The target is a Soonwooa protein annotated as "outer membrane insertion C-terminal signal", or possibly one domain of it: MRKILLVGALALFGAMNAQKSSFGIKGGYINSQINTKENMDFEQVALDKKGRSDFFIGLFFEQKFNEKIAVQIEGLYAGLGGKYQGQLSESGSYAKLNMDFGYEQIVFPISLKYYVIPELSVYAGPNISITTSSKIKGEYKESNLPPDVINEANQEMASELHQFNKVLNDNLAKPTFGVQFGVDYTFMNAFVVDARYNLGVSKIYKKDVDSSLKLNYFQVGVGYKF

The starting design is an 86-residue minibinder: MKKISIDQLIIEFFKLRVIYIKALFALYRLRRALRRRLRDDDDDDDDDDDDDDDDIDRIFKIARRNLRRVPRDTFRQQFQRFQQPR

A model of the two together, with the target as the first chain:
């Protein structure tokens, strides 16, 4: 009798919360870019700024206050960064230099949501994030130098970057801040499709190392409400 | 003392890598020119061609090894300045 009443009370509490609050998982695709004030052109090399593709996964909680207004809190693990590419040529010799700036973050967005219709919301808000890893990679590609020469140059660059990346990780700002805005659509009261843009407000590296690097990213994903 | 920014240190790293690969361009243009000259001489004597190619490859391997020390050591100096406290 007591166990049945307890299970009944938990089920009723769960049903009441499911009508006003939701908990779920989400994951998807990110395309990110670095925003910086530094001139990246050097030594007669024009660098192409590229988006960096990665993914995110995490949890979300939503509390509705009425049929139109809700607040959402998320905890996301996200791969962010940017890419640069330079074409190098001189007197018939050529190579391409690829630069990959990778940052792993735990992001805590807080969003105010407005439901245009019961299935569709628009939202905006601040986020707080923690950068857990900074990793810069470099690679020479598409060259007419001998393959063993290019491989050796790449191994040397990777070795030097390994040491440099340790220092970069020691200089990560904690926390960092941004703002997001986006839309989501819910199917069958369970499945969510989400699209969002994030603007980095604060710098990735500590203030005392004089950095201007910020991250901007677009994400699309899918989720499931439990 | 003047403080180098982390942005400038990143740019310096890749700037030196551009300088290095351009130096390799020049080195391997020289190697191609030298091999063409030796091939024109060696058309009359086939027994020595393999030994000359091996010697050239060894010389250019040594040159390449010495050449890569410059950007490495230059960056490490900049890197040491960044790590020093103010």
């Amino acid at each position: 009798m007591r166990k049945i009443l307890l299970v009944g009370a938990l089920a009723l509490f769960g049903a009441m919360n499911a009508q006003k609050s939701s908990f779920g998982i989400k994951g998807g695709y990110i395309n990110s870019q670095i925003n910086t004030k530094e001139n990246m052109d050097f030594e007669q090399v024009a660098l192409d700024k590229k988006g960096r593709s990665d993914f995110f996964i995490g949890l979300f909680f939503e509390q509705k206050f009425n049929e139109k207004i809700a607040v959402q809190i998320e905890g996301l693990y996200a791969g962010l960064g940017g890419k640069y590419q330079g074409q190098l040529s001189e007197s018939g010799s050529y190579a391409k230099l690829n630069m990959d700036f990778g940052y792993e973050q735990i992001v805590f967005p807080i969003s105010l949501k407005y439901y245009v219709i019961p299935e569709l919301s628009v939202y905006a808000g601040p986020n707080i994030s923690i950068t857990t890893s900074s990793k810069i990679k470099g690679e020479y590609k598409e060259s007419n130098l001998p393959p063993d020469v290019i491989n050796e140059a790449n191994q040397e660059m990777a070795s030097e970057l390994h040491q440099f990346n340790k220092v970069l990780n020691d200089n990560l700002a904690k926390p960092t801040f941004g703002v997001q805005f986006g839309v989501d659509y819910t199917f069958m009261n369970a499945f969510v499709v989400d699209a969002r843009y994030n603007l980095g407000v604060s710098k990735i590296y500590k203030k005392d190392v004089d950095s201007s690097l910020k991250l901007n990213y677009f994400q699309v994903g899918v989720g499931y409400k439990f | 003392m003047k403080k180098i920014s982390i942005d400038q240190l990143i740019i310096e790293f890749f700037k030196l890598r551009v300088i290095y690969i351009k130096a390799l361009f020049a080195l391997y243009r020289l190697r191609r020119a030298l091999r063409r000259r030796l091939r024109d001489d060696d058309d009359d004597d086939d027994d020595d061609d393999d030994d000359d190619d091996d010697d050239i490859d060894r010389i250019f391997k040594i040159a390449r090894r010495n050449l890569r020390r410059v950007p490495r050591d230059t960056f490490r100096q900049q890197f040491q300045r960044f790590q020093q406290p103010r």

The site combines hydrophobic strand residues such as Met99 and Ile136, loops carrying Phe42 and Val209, and a helical stretch where Met157 and Phe164 lie beside the acidic Glu152, Glu156 and Glu160. The binder meets it with two helices.

All structures and outcomes here are computed, so each verdict reflects a prediction rather than a measurement. Each variant is compared with its parent, the best design so far.

## Ile6 to Met, Val18 to Ile

In the binder's first helix, Ile6 rests against the target's Leu168, Tyr205 and Val209, and Val18 against its Phe42 and Leu88. The variant shows essentially unchanged predicted binding, and the parent stays. Met6 adds target Asn171 and Ile18 adds Val45 and Leu97, but binder Lys15 loses its salt bridge to Glu43, perhaps offsetting the extra packing.

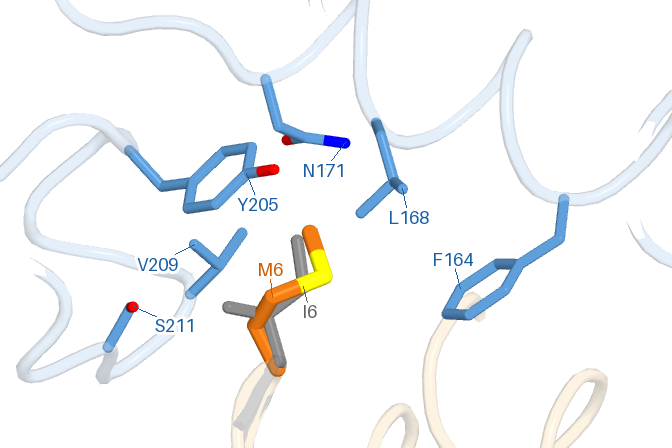
Ile6 to Met near target Leu168, Asn171 and Val209, with the old side chain gray, the new one orange and the target's residues blue. Dashes in these pictures mark polar contacts in a single prediction; a bond that most other predictions lack is treated as absent in the text.

## Ile6 to Met, Arg17 to Ala, Ile21 to Leu

Met6 returns with different companions. Binder Arg17 lies against target Met157, and Ile21 against Tyr140 and Leu145. In this variant, modelled recognition of the target is better, and all three substitutions carry forward.

Ala17 gives up Met157 but keeps its backbone hydrogen bond to target Tyr140, while Leu21 also reaches Ala153. Met6 brought no gain earlier, so removing the bulky charge or reshaping position 21 may matter more, though neither is isolated.

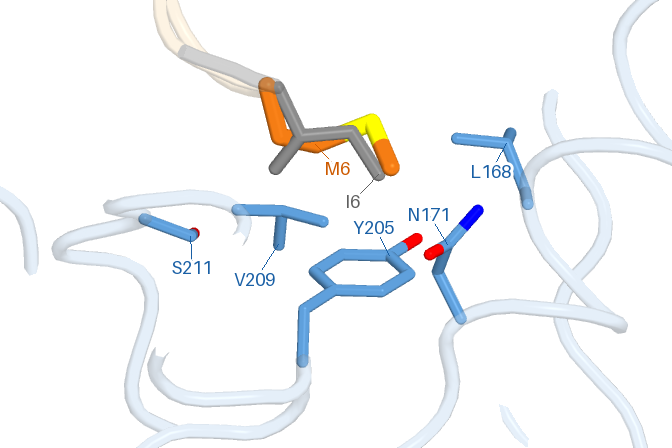
Ile6 to Met beside target Leu168, Tyr205 and Val209.

## Phe14 to Tyr, Leu21 to Val

Binder Phe14 sits among the target's Phe42, Met99, Ile136 and Met157, while Leu21 spans its Tyr140, Leu145 and Ala153. When these substitutions enter the parent, predicted binding declines. Tyr14 touches only target Leu47 and Met99, and Val21 only Tyr140. A hydroxyl may suit the greasy pocket poorly, and valine may be too short.

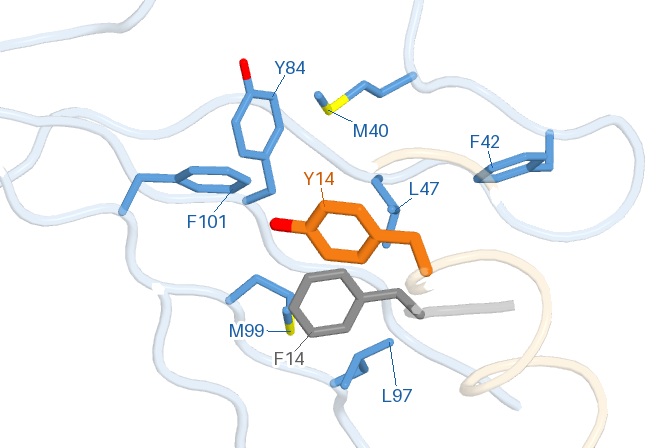
Phe14 to Tyr among target Phe42, Leu47 and Met99.

## Phe14 to Ile, Lys15 to Gly

Binder Lys15, next to the pocket-filling Phe14, leans on target Phe42. As far as predicted binding goes, this pair is detrimental. Ile14 loses target Ile136 and Met157, and Gly15 merely grazes Gln44. An underfilled pocket is one plausible cause, and glycine's tendency to loosen helices is another.

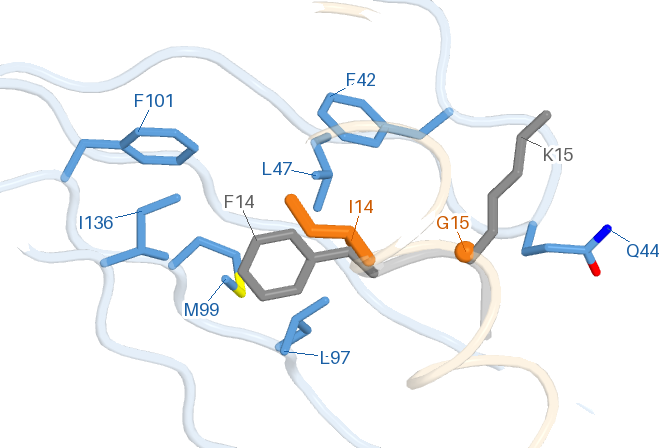
Phe14 to Ile and Lys15 to Gly near target Phe42, Gln44 and Met99.

## Lys15 to Gly, Val18 to Ile, Phe75 to Val

Binder Lys15 and Val18 share target Phe42, while Phe75, in the second helix, meets Phe164. Under these substitutions, computed affinity moves downward. Ile18 trades Phe42 for target Val45 and Leu97, and Gly15 and Val75 make little contact. Since Ile18 was tolerated earlier, the shortened side chains are likelier causes.

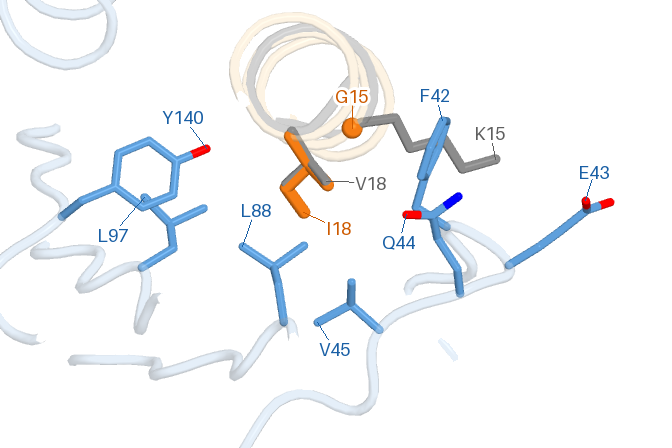
Val18 to Ile and Lys15 to Gly near target Phe42, Val45 and Leu88.

## Tyr20 to Leu, Phe25 to Leu, Arg68 to Lys

Binder Tyr20 hydrogen-bonds to target Glu152, and Arg68 forms a salt bridge with the same residue. Phe25 covers the target's Ser93, Leu145 and Pro146. The variant shows poorer predicted binding.

Lys68 pairs with both Glu152 and Glu156, but Leu20 hardly reaches the target and Leu25 retains only Leu145. Losing the broad aromatic surfaces probably costs more than exchanging one positive residue for another.

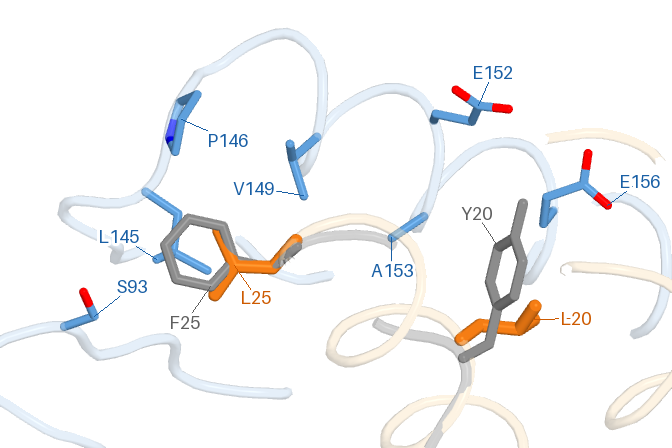
Phe25 to Leu and Tyr20 to Leu near target Leu145, Pro146 and Glu152.

## Lys3 to Asn, Phe79 to Glu, Phe82 to Trp

Lys3, in the binder's opening loop, brushes target Asp208. On the second helix, Phe79 meets target Val167 and Phe82 meets Val209. In this variant, modelled recognition is poorer.

Asn3 has no lasting contact, Glu79 only skims target Phe164 and Val167, and Trp82 touches both valines. A carboxylate beside a hydrophobic patch is a plausible liability, though the tryptophan may contribute too.

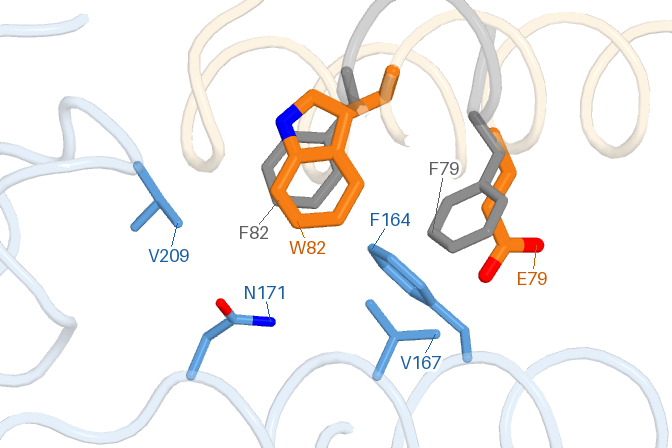
Phe82 to Trp and Phe79 to Glu near target Phe164, Val167 and Val209.

## Pro71 to Phe, Phe75 to Leu

Binder Pro71 sits within the second helix without a steady partner, and Phe75 contacts target Phe164. When both substitutions are introduced, predicted binding improves, making this the new parent.

Phe71 lies against target Glu156 and Leu75 against Glu160, while binder Phe79 takes over Phe164. Proline lacks the backbone hydrogen that helices use for bonding, so replacing it may steady the helix as well as add contact. Either substitution could carry the gain.

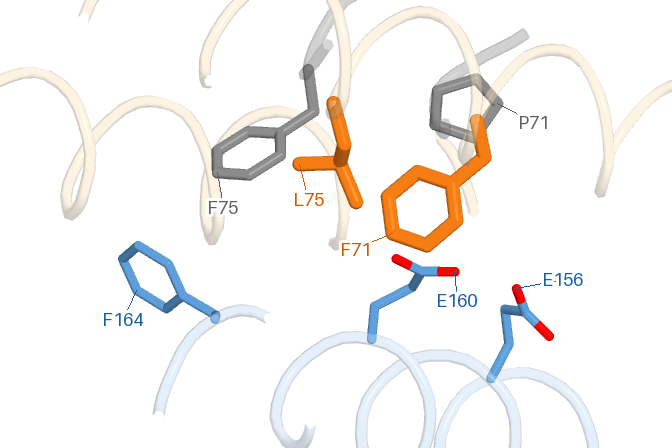
Phe75 to Leu and Pro71 to Phe beside target Glu156, Glu160 and Phe164.

## Ser5 to Asn, Tyr20 to Trp, Phe82 to Trp

Binder Ser5 touches target Asp210, Tyr20 touches Ala153 and Glu156, and Phe82 now touches Val167, Asn171 and Val209. For predicted binding, this combination is strongly detrimental.

The new side chains keep those partners except Asn171, but binder Met6 shifts its backbone hydrogen bond from target Val209 to Asp210. Extra bulk may be displacing this end of the binder, although the contacts hardly explain so large a drop.

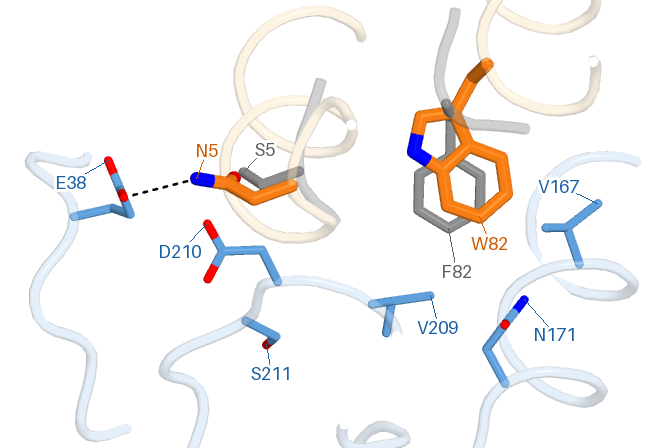
Phe82 to Trp and Ser5 to Asn near target Val167, Val209 and Asp210.

## Phe14 to Ile, Leu24 to Met

The pocket around binder Phe14 now includes target Leu97, and Leu24 sits against the target's Glu152 and Ala153. Under this pair, expected affinity falls. Ile14 gains target Leu47 but loses Leu97, Ile136 and Met157, while Met24 moves to Val149. Isoleucine again seems unable to span the pocket.

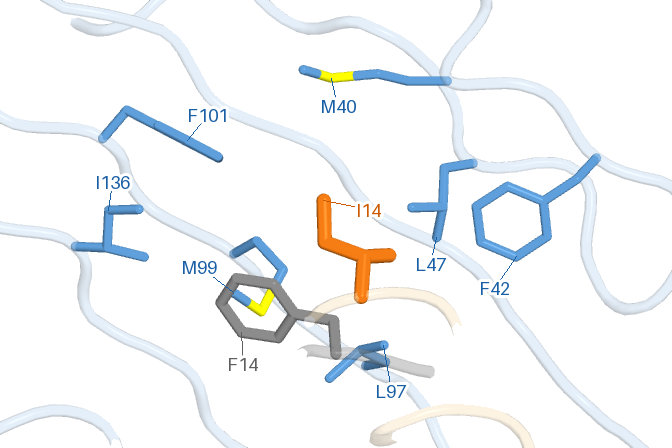
Phe14 to Ile among target Phe42, Leu47, Met99 and Ile136.

## Phe14 to Trp, Ala17 to Asp, Leu21 to Trp

These binder positions line one helical face: Phe14 in its pocket, Ala17 by target Tyr140 and Met157, and Leu21 by Tyr140, Leu145 and Ala153. The variant shows weaker modelled binding.

Both tryptophans keep the old partners and add more, and Asp17 hydrogen-bonds to Tyr140, so their contacts alone do not explain the decline. Crowding or partial burial of the new charge may outweigh the added surface.

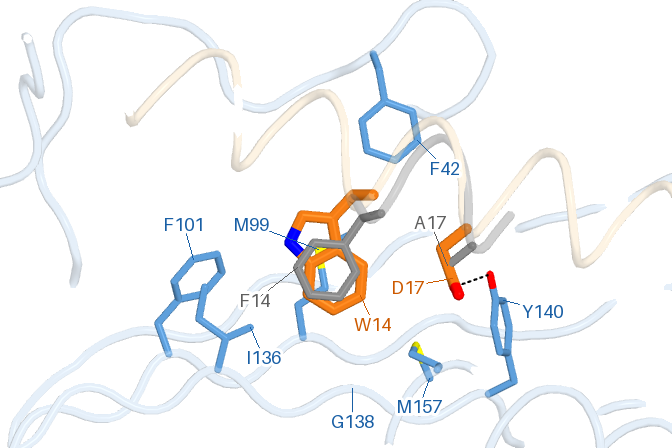
Phe14 to Trp and Ala17 to Asp near target Ile136, Tyr140 and Met157.

## Lys61 to Met, Arg76 to His

On the binder's second helix, Lys61 has no steady partner and Arg76 forms a salt bridge with target Glu160. In this variant, predicted recognition is intact, and the parent is retained. Met61 stays out of contact, while His76 hydrogen-bonds to target Glu160 and Gln163. That particular salt bridge appears dispensable.

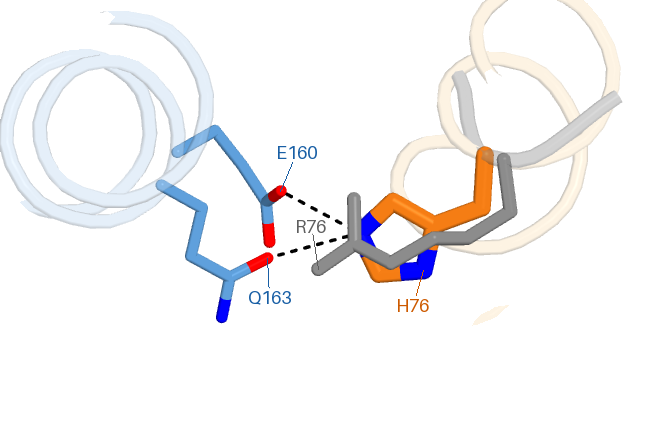
Arg76 to His beside target Glu160 and Gln163.

## Arg72 to Leu, Phe82 to Tyr

Binder Arg72 pairs with the target's Glu156 and Glu160, and Phe82 nestles among its Val167, Asn171 and Val209. When these substitutions enter the parent, computed binding declines sharply.

Leu72 still touches Glu160 but cannot form salt bridges, and Tyr82 keeps only Val167. Lost charge pairing and a poorer fit for the hydroxyl-bearing ring could both contribute.

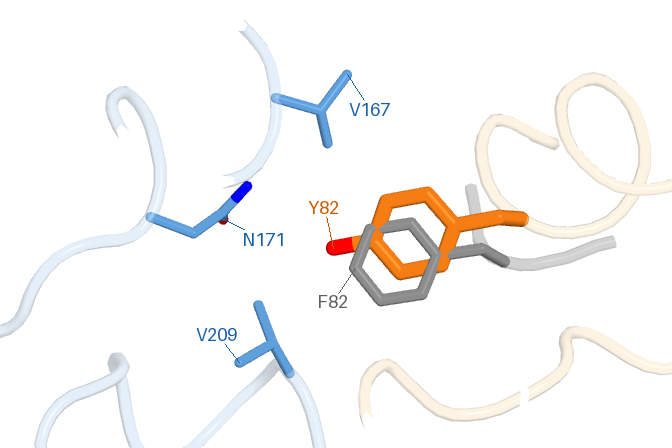
Phe82 to Tyr near target Val167, Asn171 and Val209.

## Ile11 to Met, Phe14 to Leu, Leu21 to Lys

Binder Ile11 contacts target Met40 and Phe42, Phe14 fills its pocket, and Leu21 meets the target's Tyr140, Leu145 and Ala153. As far as modelled binding goes, the trio is severely detrimental.

Met11 adds target Val45, but Leu14 loses Leu97, Ile136 and Met157. Lys21 exchanges Leu145 and Ala153 for target Leu88 and Ala95. A charge in nonpolar surroundings probably compounds an underfilled pocket.

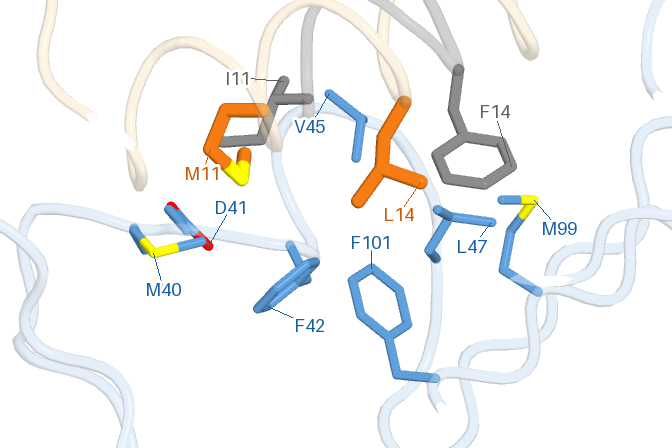
Phe14 to Leu and Ile11 to Met near target Met40, Phe42 and Met99.

## Ile11 to Gln, Val18 to Ile

Binder Ile11 and Val18 flank target Phe42, also touching Met40 and Leu88 respectively. Under these substitutions, predicted affinity barely moves, and neither is kept. Gln11 lets go of Met40, and Ile18 adds target Leu97. Both positions seem tolerant, though opposing effects could cancel.

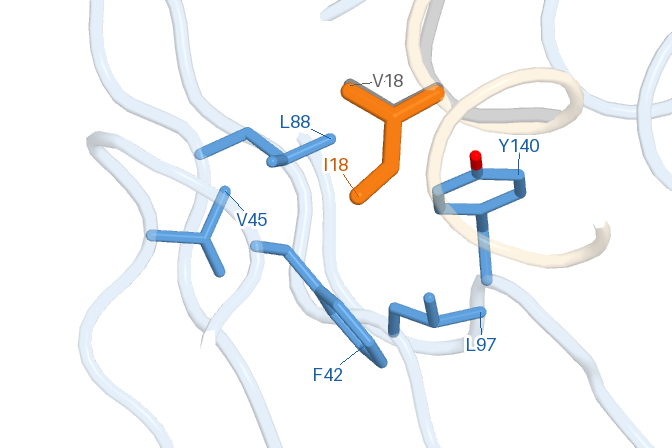
Val18 to Ile among target Phe42, Leu88 and Leu97.

## Phe71 to Leu, Arg76 to Leu, Phe79 to Ile

Binder Phe71, Arg76 and Phe79 meet target Glu156, Glu160 and Phe164 respectively. The variant shows about the same computed binding, so the parent stays.

Neither new leucine holds a steady contact. Ile79 moves to target Val167, and binder Leu75 covers Phe164. This suggests that the earlier gain from Phe71 and Leu75 does not depend on a ring at 71.

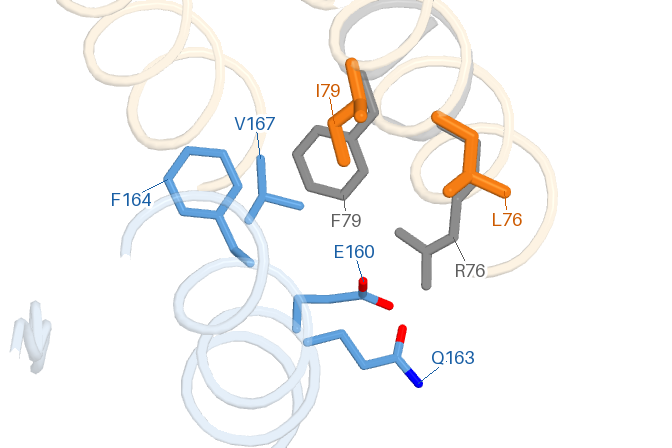
Phe79 to Ile and Arg76 to Leu near target Glu160, Phe164 and Val167.

## Leu24 to Phe, Tyr28 to Phe

Binder Leu24 touches target Glu152 and Ala153, and Tyr28 rests on Pro146 and Val149. In this variant, modelled recognition holds steady, and the parent is kept. Phe24 trades Ala153 for Val149, while Phe28 retains the tyrosine's partners, suggesting that the hydroxyl adds little.

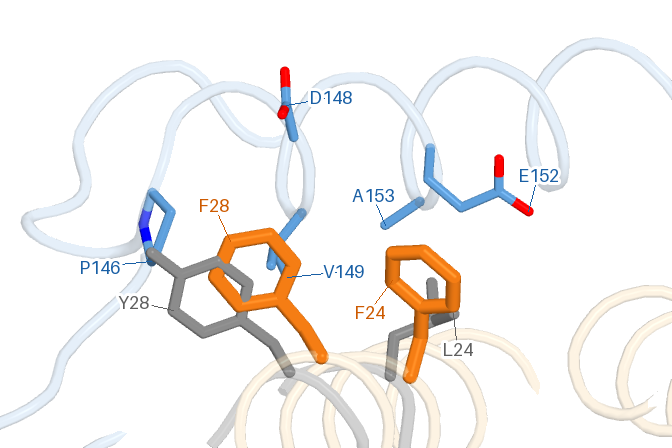
Leu24 to Phe and Tyr28 to Phe near target Pro146, Val149 and Glu152.

## What the target wants

The best design by predicted binding is: MKKISMDQLIIEFFKLAVIYLKALFALYRLRRALRRRLRDDDDDDDDDDDDDDDDIDRIFKIARRNLRRVFRDTLRQQFQRFQQPR

It carries Ile6 to Met, Arg17 to Ala, Ile21 to Leu, Pro71 to Phe and Phe75 to Leu. It is expected to bind better than the starting design, and its interface is modelled with confidence.

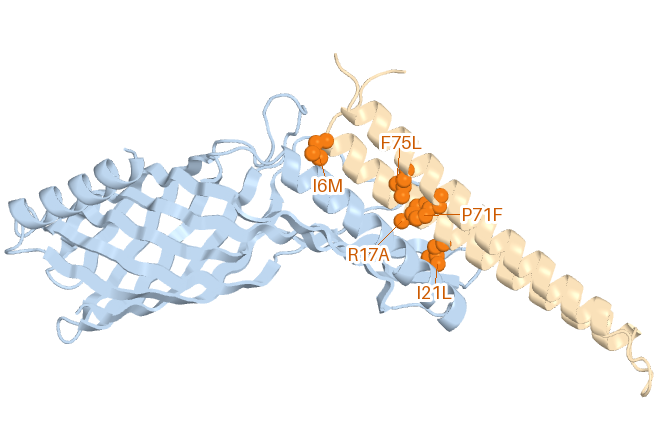
The final complex, with the target pale blue, the binder pale orange and the substituted side chains as orange spheres.

Every variant combines substitutions, so preferences at single positions are inferences. The predictions favor a hydrophobic face on the binder's first helix, with Ile10 and Phe13 beside a central Phe14 that reaches target Met99, Ile136 and Met157. Every variant replacing Phe14 fares worse, whether the newcomer is smaller or larger. Methionine or isoleucine suits position 6, whose backbone bonds to target Val209. A small Ala17 with Leu21 is favored, as is keeping Tyr20 and Phe25.

On the binder's second helix, the predictions favor a nonproline residue at 71 together with Leu75, positive residues such as Arg72 facing the target's glutamates, a hydrophobic side chain at 79, and phenylalanine at 82. Positions 11, 18, 28, 61 and 76 look more forgiving. The changes to avoid appear to be glycine at 15, new charges at 17, 21 or 79, and larger rings at 14, 20 or 82, even when they touch more of the target.